Mutating a nanobody against a Dermacoccus PqqD family protein

The target is a PqqD family protein from Dermacoccus, possibly a single domain of it. The site spans helices, strands and nearby loops.

Target sequence: MTWRIPGDVAVTYDETHERFWALRVGSREPHGLSVHGYVIWQAADGAASTEQVADRIAGEHEVDVTAVRCDVEAFVPHLLDVRLLDEVTA

Starting nanobody: EVQLVESGGGLVQPGRSLTLSCAASGSISRSSLMGWYRQAPGKQRELVAAIIRDQAFYADSVKGRFTISRDNAKNSIYLQMNSLRPEDTALYYCARIVLFRGSGKYWGQGTQVTVSS

Co-folded model of the target and the binder:
């Protein structure tokens, strides 16, 4: 099982509020993502676990994985719930 | 600490092209949000283009004319400005949002672009 970002999501950046707006085709409303949330979302594409997502972020940002683990574990379920991530069977 | 240094500004005629460069003093994660802003005299600073990972975002006024790019090997981002107009005249700033460690927004000192016949 892996996660993927659907191919039908449009993204805009609102620099005034430092926030991305993501709208999947067919959704009634866009979802707002902080820059932190956007990074977690992008790192989740192709990942099989929250641990893999946290490891990728920690390596890319040169921080200890413990600094990001809780945020990743809390946010990935939200991304699945709002359908900005899909589960794909291997 | 990250320092940003812009270069490549100058005086050019309308319709010509110019490439701006922004070199960072430290390593730049491809996951960092970086961008170009500009400020004309008497106006507020506005976003021109932003890049994070492989995604680029542009102000409507520059779409189709400007291209932002990143070279991780050189710790740099670039702004290719084509079909320049007098209204593109501004001080252009590079900016970076640092995440997860020492969060904040960092600005360069700017490079002047003047488009005049």
């Amino acid at each position: 099982m892996t996660w993927r970002i659907p191919g039908d999501v449009a993204v805009t950046y609102d620099e005034t509020h430092e926030r991305f707006w993501a709208l999947r085709v067919g959704s009634r409303e866009p979802h707002g993502l902080s820059v932190h949330g956007y990074v977690i979302w992008q790192a989740a594409d192709g990942a099989a676990s929250t641990e893999q997502v946290a490891d990728r972020i920690a390596g890319e940002h040169e921080v200890d994985v413990t600094a990001v683990r809780c945020d990743v574990e809390a946010f990935v379920p939200h991304l699945l719930d709002v359908r900005l991530l899909d589960e794909v069977t291997a | 600490e990250v320092q940003l240094v812009e270069s490549g500004g100058g005086l050019v005629q309308p319709g010509r092209s110019l490439t701006l460069s922004c070199a960072a003093s430290g390593s730049i994660s491809r996951s960092s949000l970086m961008g170009w802003y500009r400020q004309a005299p008497g106006k507020q600073r506005e976003l021109v283009a932003a890049i994070i990972r492989d995604q680029a975002f542009y102000a409507d006024s520059v779409k189709g004319r400007f291209t932002i790019s990143r070279d991780n090997a050189k710790n740099s981002i670039y702004l290719q400005m084509n079909s320049l107009r007098p209204e593109d005249t501004a001080l252009y700033y590079c900016a970076r949002i640092v995440l997860f460690r020492g969060s904040g927004k960092y600005w360069g000192q700017g490079t002047q672009v003047t488009v005049s016949s």

All structures and outcomes here come from a prediction model, not from measurement, and real binding may differ. Each trial mutates the parent sequence, meaning the best nanobody so far.

Problem 1. In the binder's CDR2, R53 lies against target Q42 and forms a salt bridge with E60, Q55 grazes Y38, and F57 covers V11, T12, Y13 and F20. What does R53→D + Q55→E + F57→N do?

Solution. The variant ranks far worse, with no reliable placement on the target. Lost aromatic packing and repulsion from target E60 are both plausible causes.

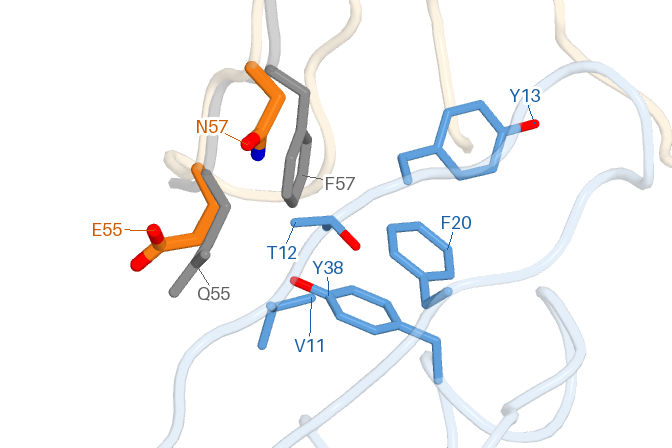
F57→N and Q55→E overlaid on the parent pose near target Y13, F20 and Y38, with old side chains gray, new ones orange and target residues blue. Only one of the repeated predictions is pictured each time, with dashes for its possible hydrogen bonds; a bond that most other predictions lack is treated as absent in the text.

Problem 2. K105 in CDR3 forms a salt bridge with target E18. How does K105→R fare?

Solution. It is predicted to be neutral and is not kept. Arginine makes the same bridge, so either positive side chain seems to serve.

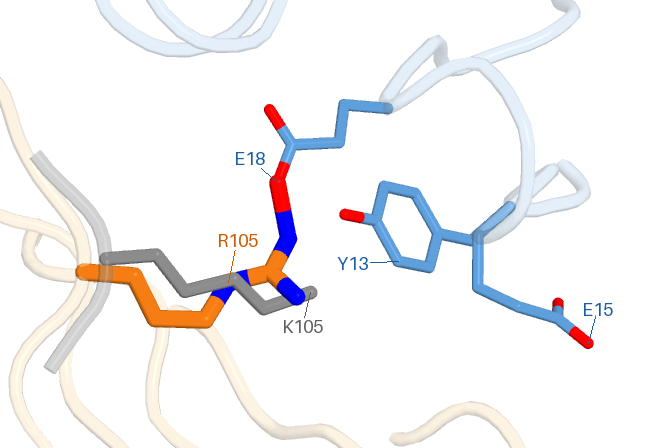
K105→R beside target Y13, E15 and E18.

Problem 3. S31 in CDR1 touches target V39 and H61 and hydrogen-bonds to E60. What follows from S31→R?

Solution. Predicted affinity falls sharply, and the binding mode becomes uncertain. Arginine may be too large here, despite the acid nearby.

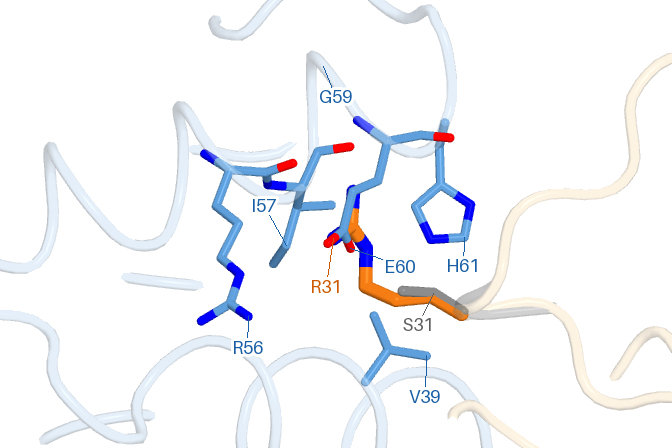
S31→R overlaid on the parent pose near target V39, E60 and H61.

Problem 4. F100 in CDR3 sits among target H36, V39, I57, H61, V63 and V68. What is the effect of F100→V?

Solution. This is a far poorer predicted binder, with no dependable pose. Valine probably leaves much of this largely hydrophobic pocket empty.

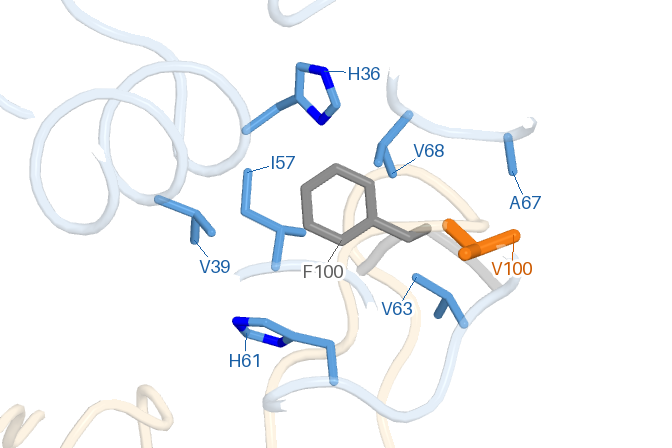
F100→V among target H36, V39, I57 and H61.

Problem 5. R30 in CDR1 brushes target E60, while binder R53 contacts Q42 and E60 and binder Q55 grazes Y38. How does R30→H + R53→W + Q55→I compare?

Solution. Computed binding goes down steeply. Without a trustworthy complex, the loss cannot be traced to any one mutation.

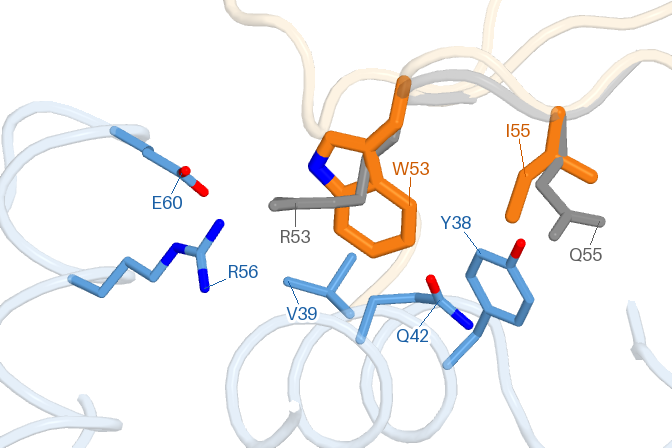
R53→W and Q55→I overlaid on the parent pose near target Y38, Q42 and E60.

Problem 6. Binder F100 occupies the pocket around target I57. What happens with F100→L?

Solution. It ranks far worse and cannot be placed reliably. With valine and leucine both disfavored, the pocket seems to need the ring's size or flatness as well as hydrophobicity.

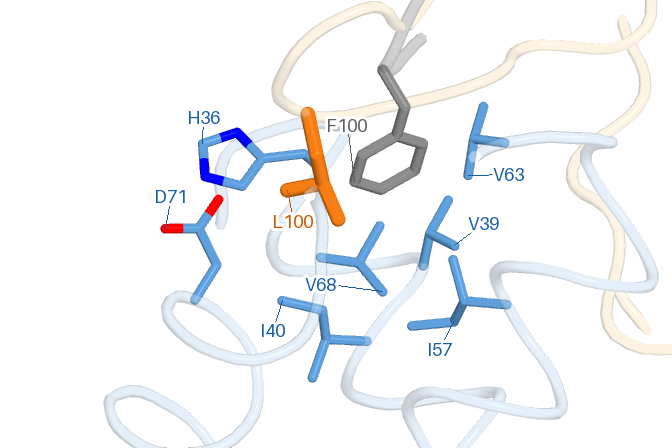
F100→L among target H36, V39, I57 and V68.

Problem 7. In CDR1, S27 skims target E62 and L33 rests on Y13 and V35, while binder K105 pairs with E18. What about S27→M + L33→V + K105→P?

Solution. The set is predicted to be strongly deleterious, leaving the pose unresolved. Proline cannot keep the salt bridge and may distort CDR3, and valine may pack less fully.

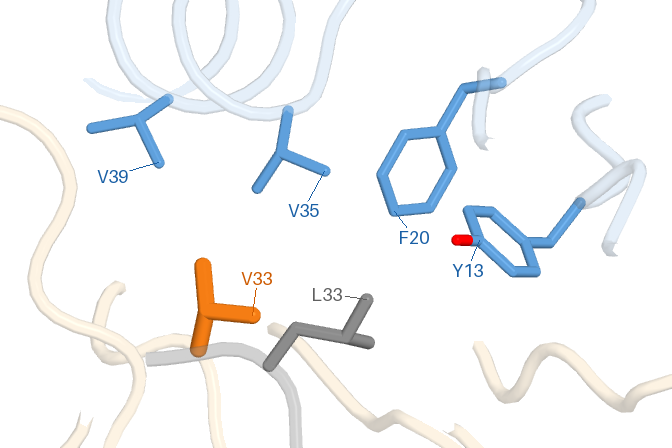
L33→V beside target Y13, F20 and V35.

Problem 8. Binder Q55 makes only glancing contact with target Y38. Where does Q55→Y rank?

Solution. Far worse than the parent sequence. No convincing complex emerges, and the slight original contact does not explain why.

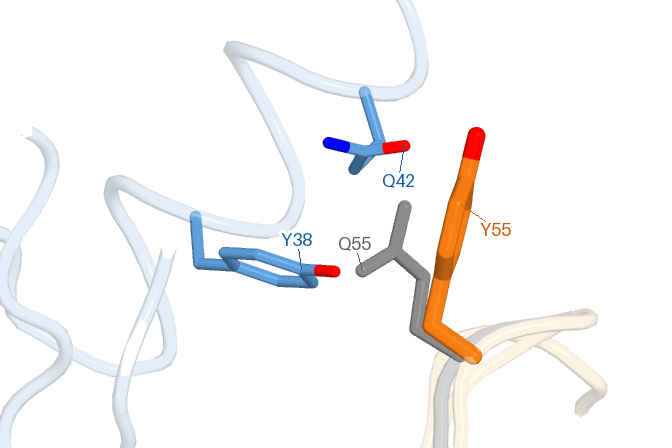
Q55→Y overlaid on the parent pose near target Y38 and Q42.

Problem 9. Binder L33 meets target Y13 and V35, I52 in CDR2 meets F20 and Y38, and L99 in CDR3 meets V35, H36, V39 and H61. What does L33→F + I52→F + L99→M do?

Solution. Predicted affinity falls a long way, and placement is uncertain. Together, the new side chains may overcrowd the interface.

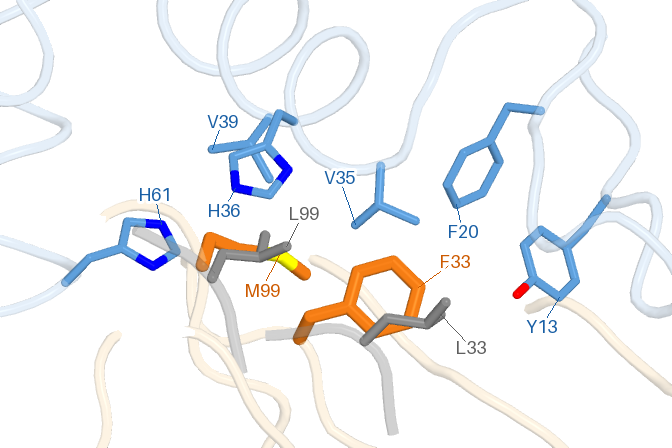
L99→M and L33→F near target Y13, V35, H36 and H61.

Problem 10. I97 in CDR3 lightly touches target Y13, E18 and V35, binder I52 lies against F20 and Y38, and binder F100 fills its pocket. How does I52→N + I97→V + F100→V fare?

Solution. It is a much poorer predicted binder, without a credible pose. F100→V did this alone, so the other mutations cannot be judged.

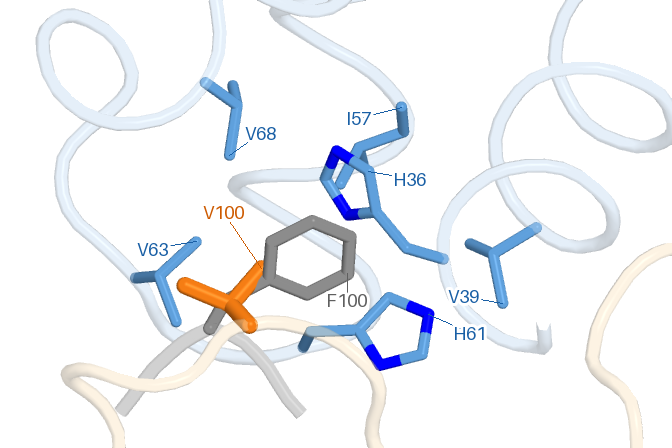
F100→V near target H36, I57, V63 and V68.

Problem 11. The parent sequence is still the starting nanobody, whose R53 touches target Q42 and pairs with E60. What comes of R53→Y?

Solution. Predicted affinity rises greatly, and the variant becomes the parent sequence. Y53 lies against target Y38, V39 and Q42, although binder F100 loses contact with V39. Covering this helix with a ring appears to be worth more than the salt bridge.

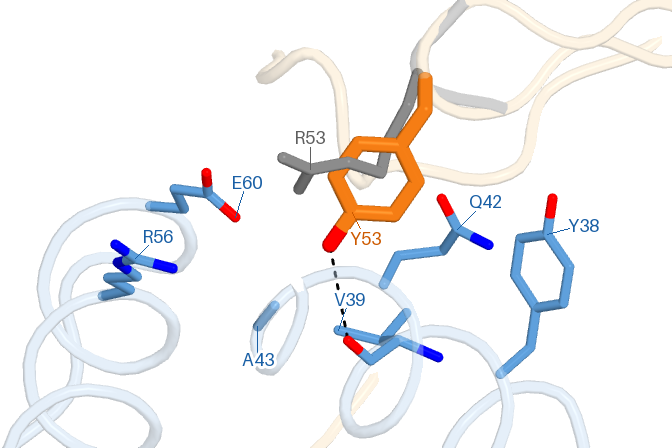
R53→Y beside target Y38, V39, Q42 and E60.

Problem 12. Binder L33 now touches target Y13, F20 and V35. What does L33→F do alone?

Solution. It is predicted to be beneficial and is carried forward. F33 keeps those partners, binder Y37 gains a hydrogen bond to target E15, and binder F100 regains V39. The larger ring probably fills this aromatic patch better, which shifts suspicion in trial 9 to the other mutations or the combination.

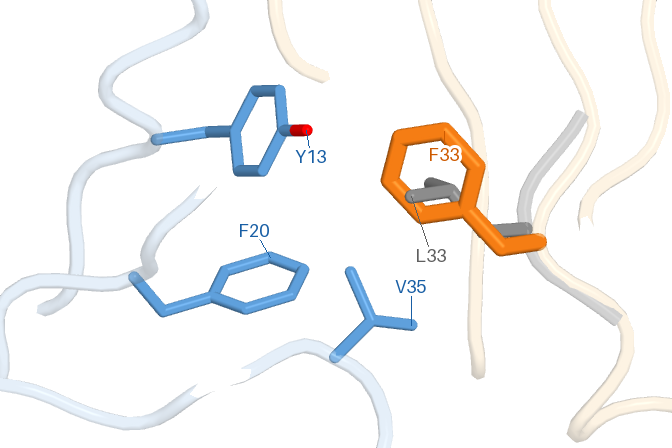
L33→F against target Y13, F20 and V35.

Problem 13. Binder I52 rests on target F20 and Y38. How does I52→L compare?

Solution. Computed binding goes down, so isoleucine stays. Leucine adds contact with target V39, but binder S27 and S29 lose hydrogen bonds to E62 and the E60 backbone, respectively, and binder Y37 loses its packing against E15. The altered branching may nudge the nanobody out of position.

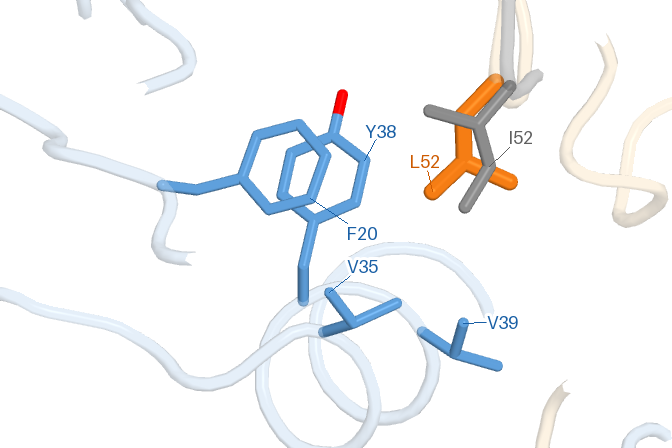
I52→L near target F20, Y38 and V39.

Problem 14. Binder F33 contacts target Y13, F20 and V35, binder F57 covers V11 through Y13 and F20, and binder K105 now pairs with E15 and E18. What about F33→A + F57→L + K105→T?

Solution. The variant ranks far worse and finds no reliable pose. Removing two rings and a charge probably weakens both packing and attraction, in unknown shares.

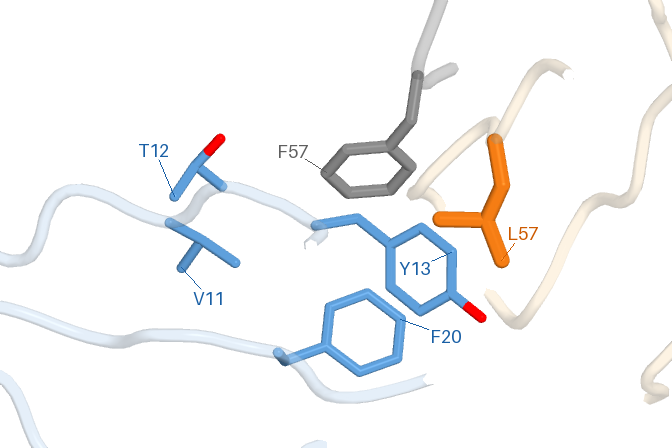
F57→L over target V11, T12, Y13 and F20.

Problem 15. Binder Q55 now hydrogen-bonds to target Y38. What is the effect of Q55→F?

Solution. It is predicted to be deleterious and is dropped. F55 reaches target V11, F20 and Y38, but the pose shifts. Binder K63 gains a salt bridge with target E15, while binder S27 and S29 lose their hydrogen bonds and F33 leaves target Y13. These losses may outweigh the gains.

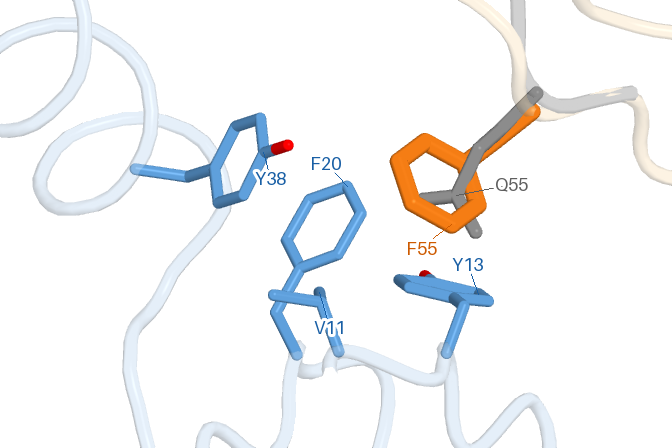
Q55→F near target V11, F20 and Y38, with the parent overlaid on the new pose.

Problem 16. In CDR1, S29 hydrogen-bonds to the backbone of target E60 and S32 has no consistent partner, while binder Q55 still bonds to Y38. How does S29→T + S32→D + Q55→F fare?

Solution. This is a better predicted binder, and all three mutations are kept. F55 covers target V11, T12, Y13 and F20, and binder F57 gains contact with E15. T29 and D32 merely brush target E60 and H61, respectively, while binder S27 loses its bond to E62 and Y37 loses its contacts with E15. Since Q55→F alone ranks worse, one or both CDR1 mutations seem to make the difference, though their contacts do not show how.

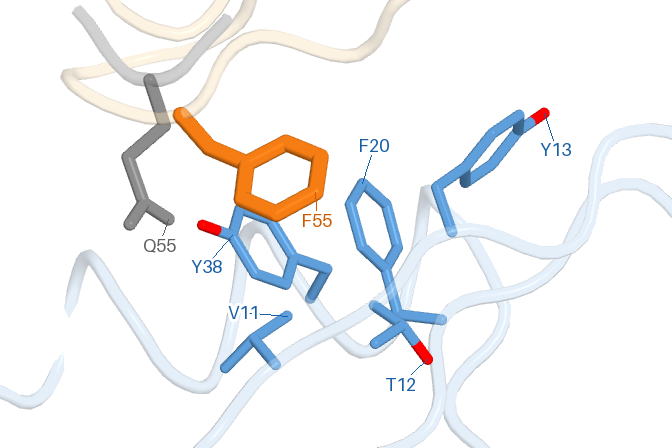
Q55→F beside target V11, T12, Y13, F20 and Y38.

The best design overall carries S29→T + S32→D + L33→F + R53→Y + Q55→F. It ranks far better than the start, and its interface is predicted with confidence.

Final nanobody: EVQLVESGGGLVQPGRSLTLSCAASGSITRSDFMGWYRQAPGKQRELVAAIIYDFAFYADSVKGRFTISRDNAKNSIYLQMNSLRPEDTALYYCARIVLFRGSGKYWGQGTQVTVSS

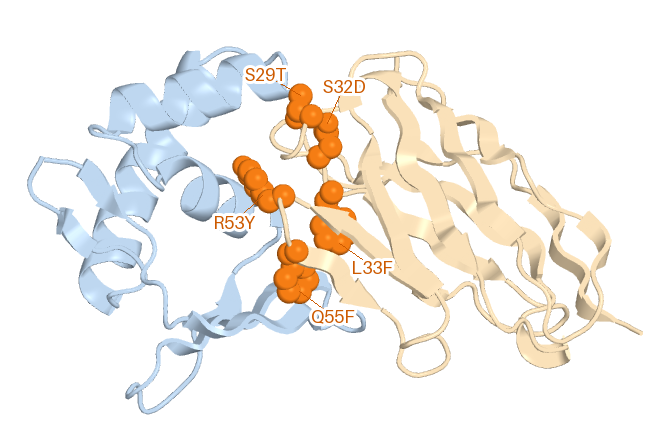
The final complex, with the target pale blue, the binder pale orange and the mutated side chains as orange spheres.

The predictions favor a largely aromatic binding face. Binder F100 fills the pocket around target I57, Y53 covers the helix at target Y38, V39 and Q42, and F33 meets target Y13, F20 and V35. Binder F55 and F57 lie by the target's strands, though F55 is favored only alongside T29 and D32. Aliphatic I52 and L99 complete the binder's core packing.

Around that core, the favored design keeps a small S31 hydrogen-bonded to target E60 and H61, R101 on the backbone of target E62, and lysine or arginine at position 105 for target E18. The predictions argue against valine or leucine at binder position 100, arginine at 31, leucine at 52 and tyrosine at 55.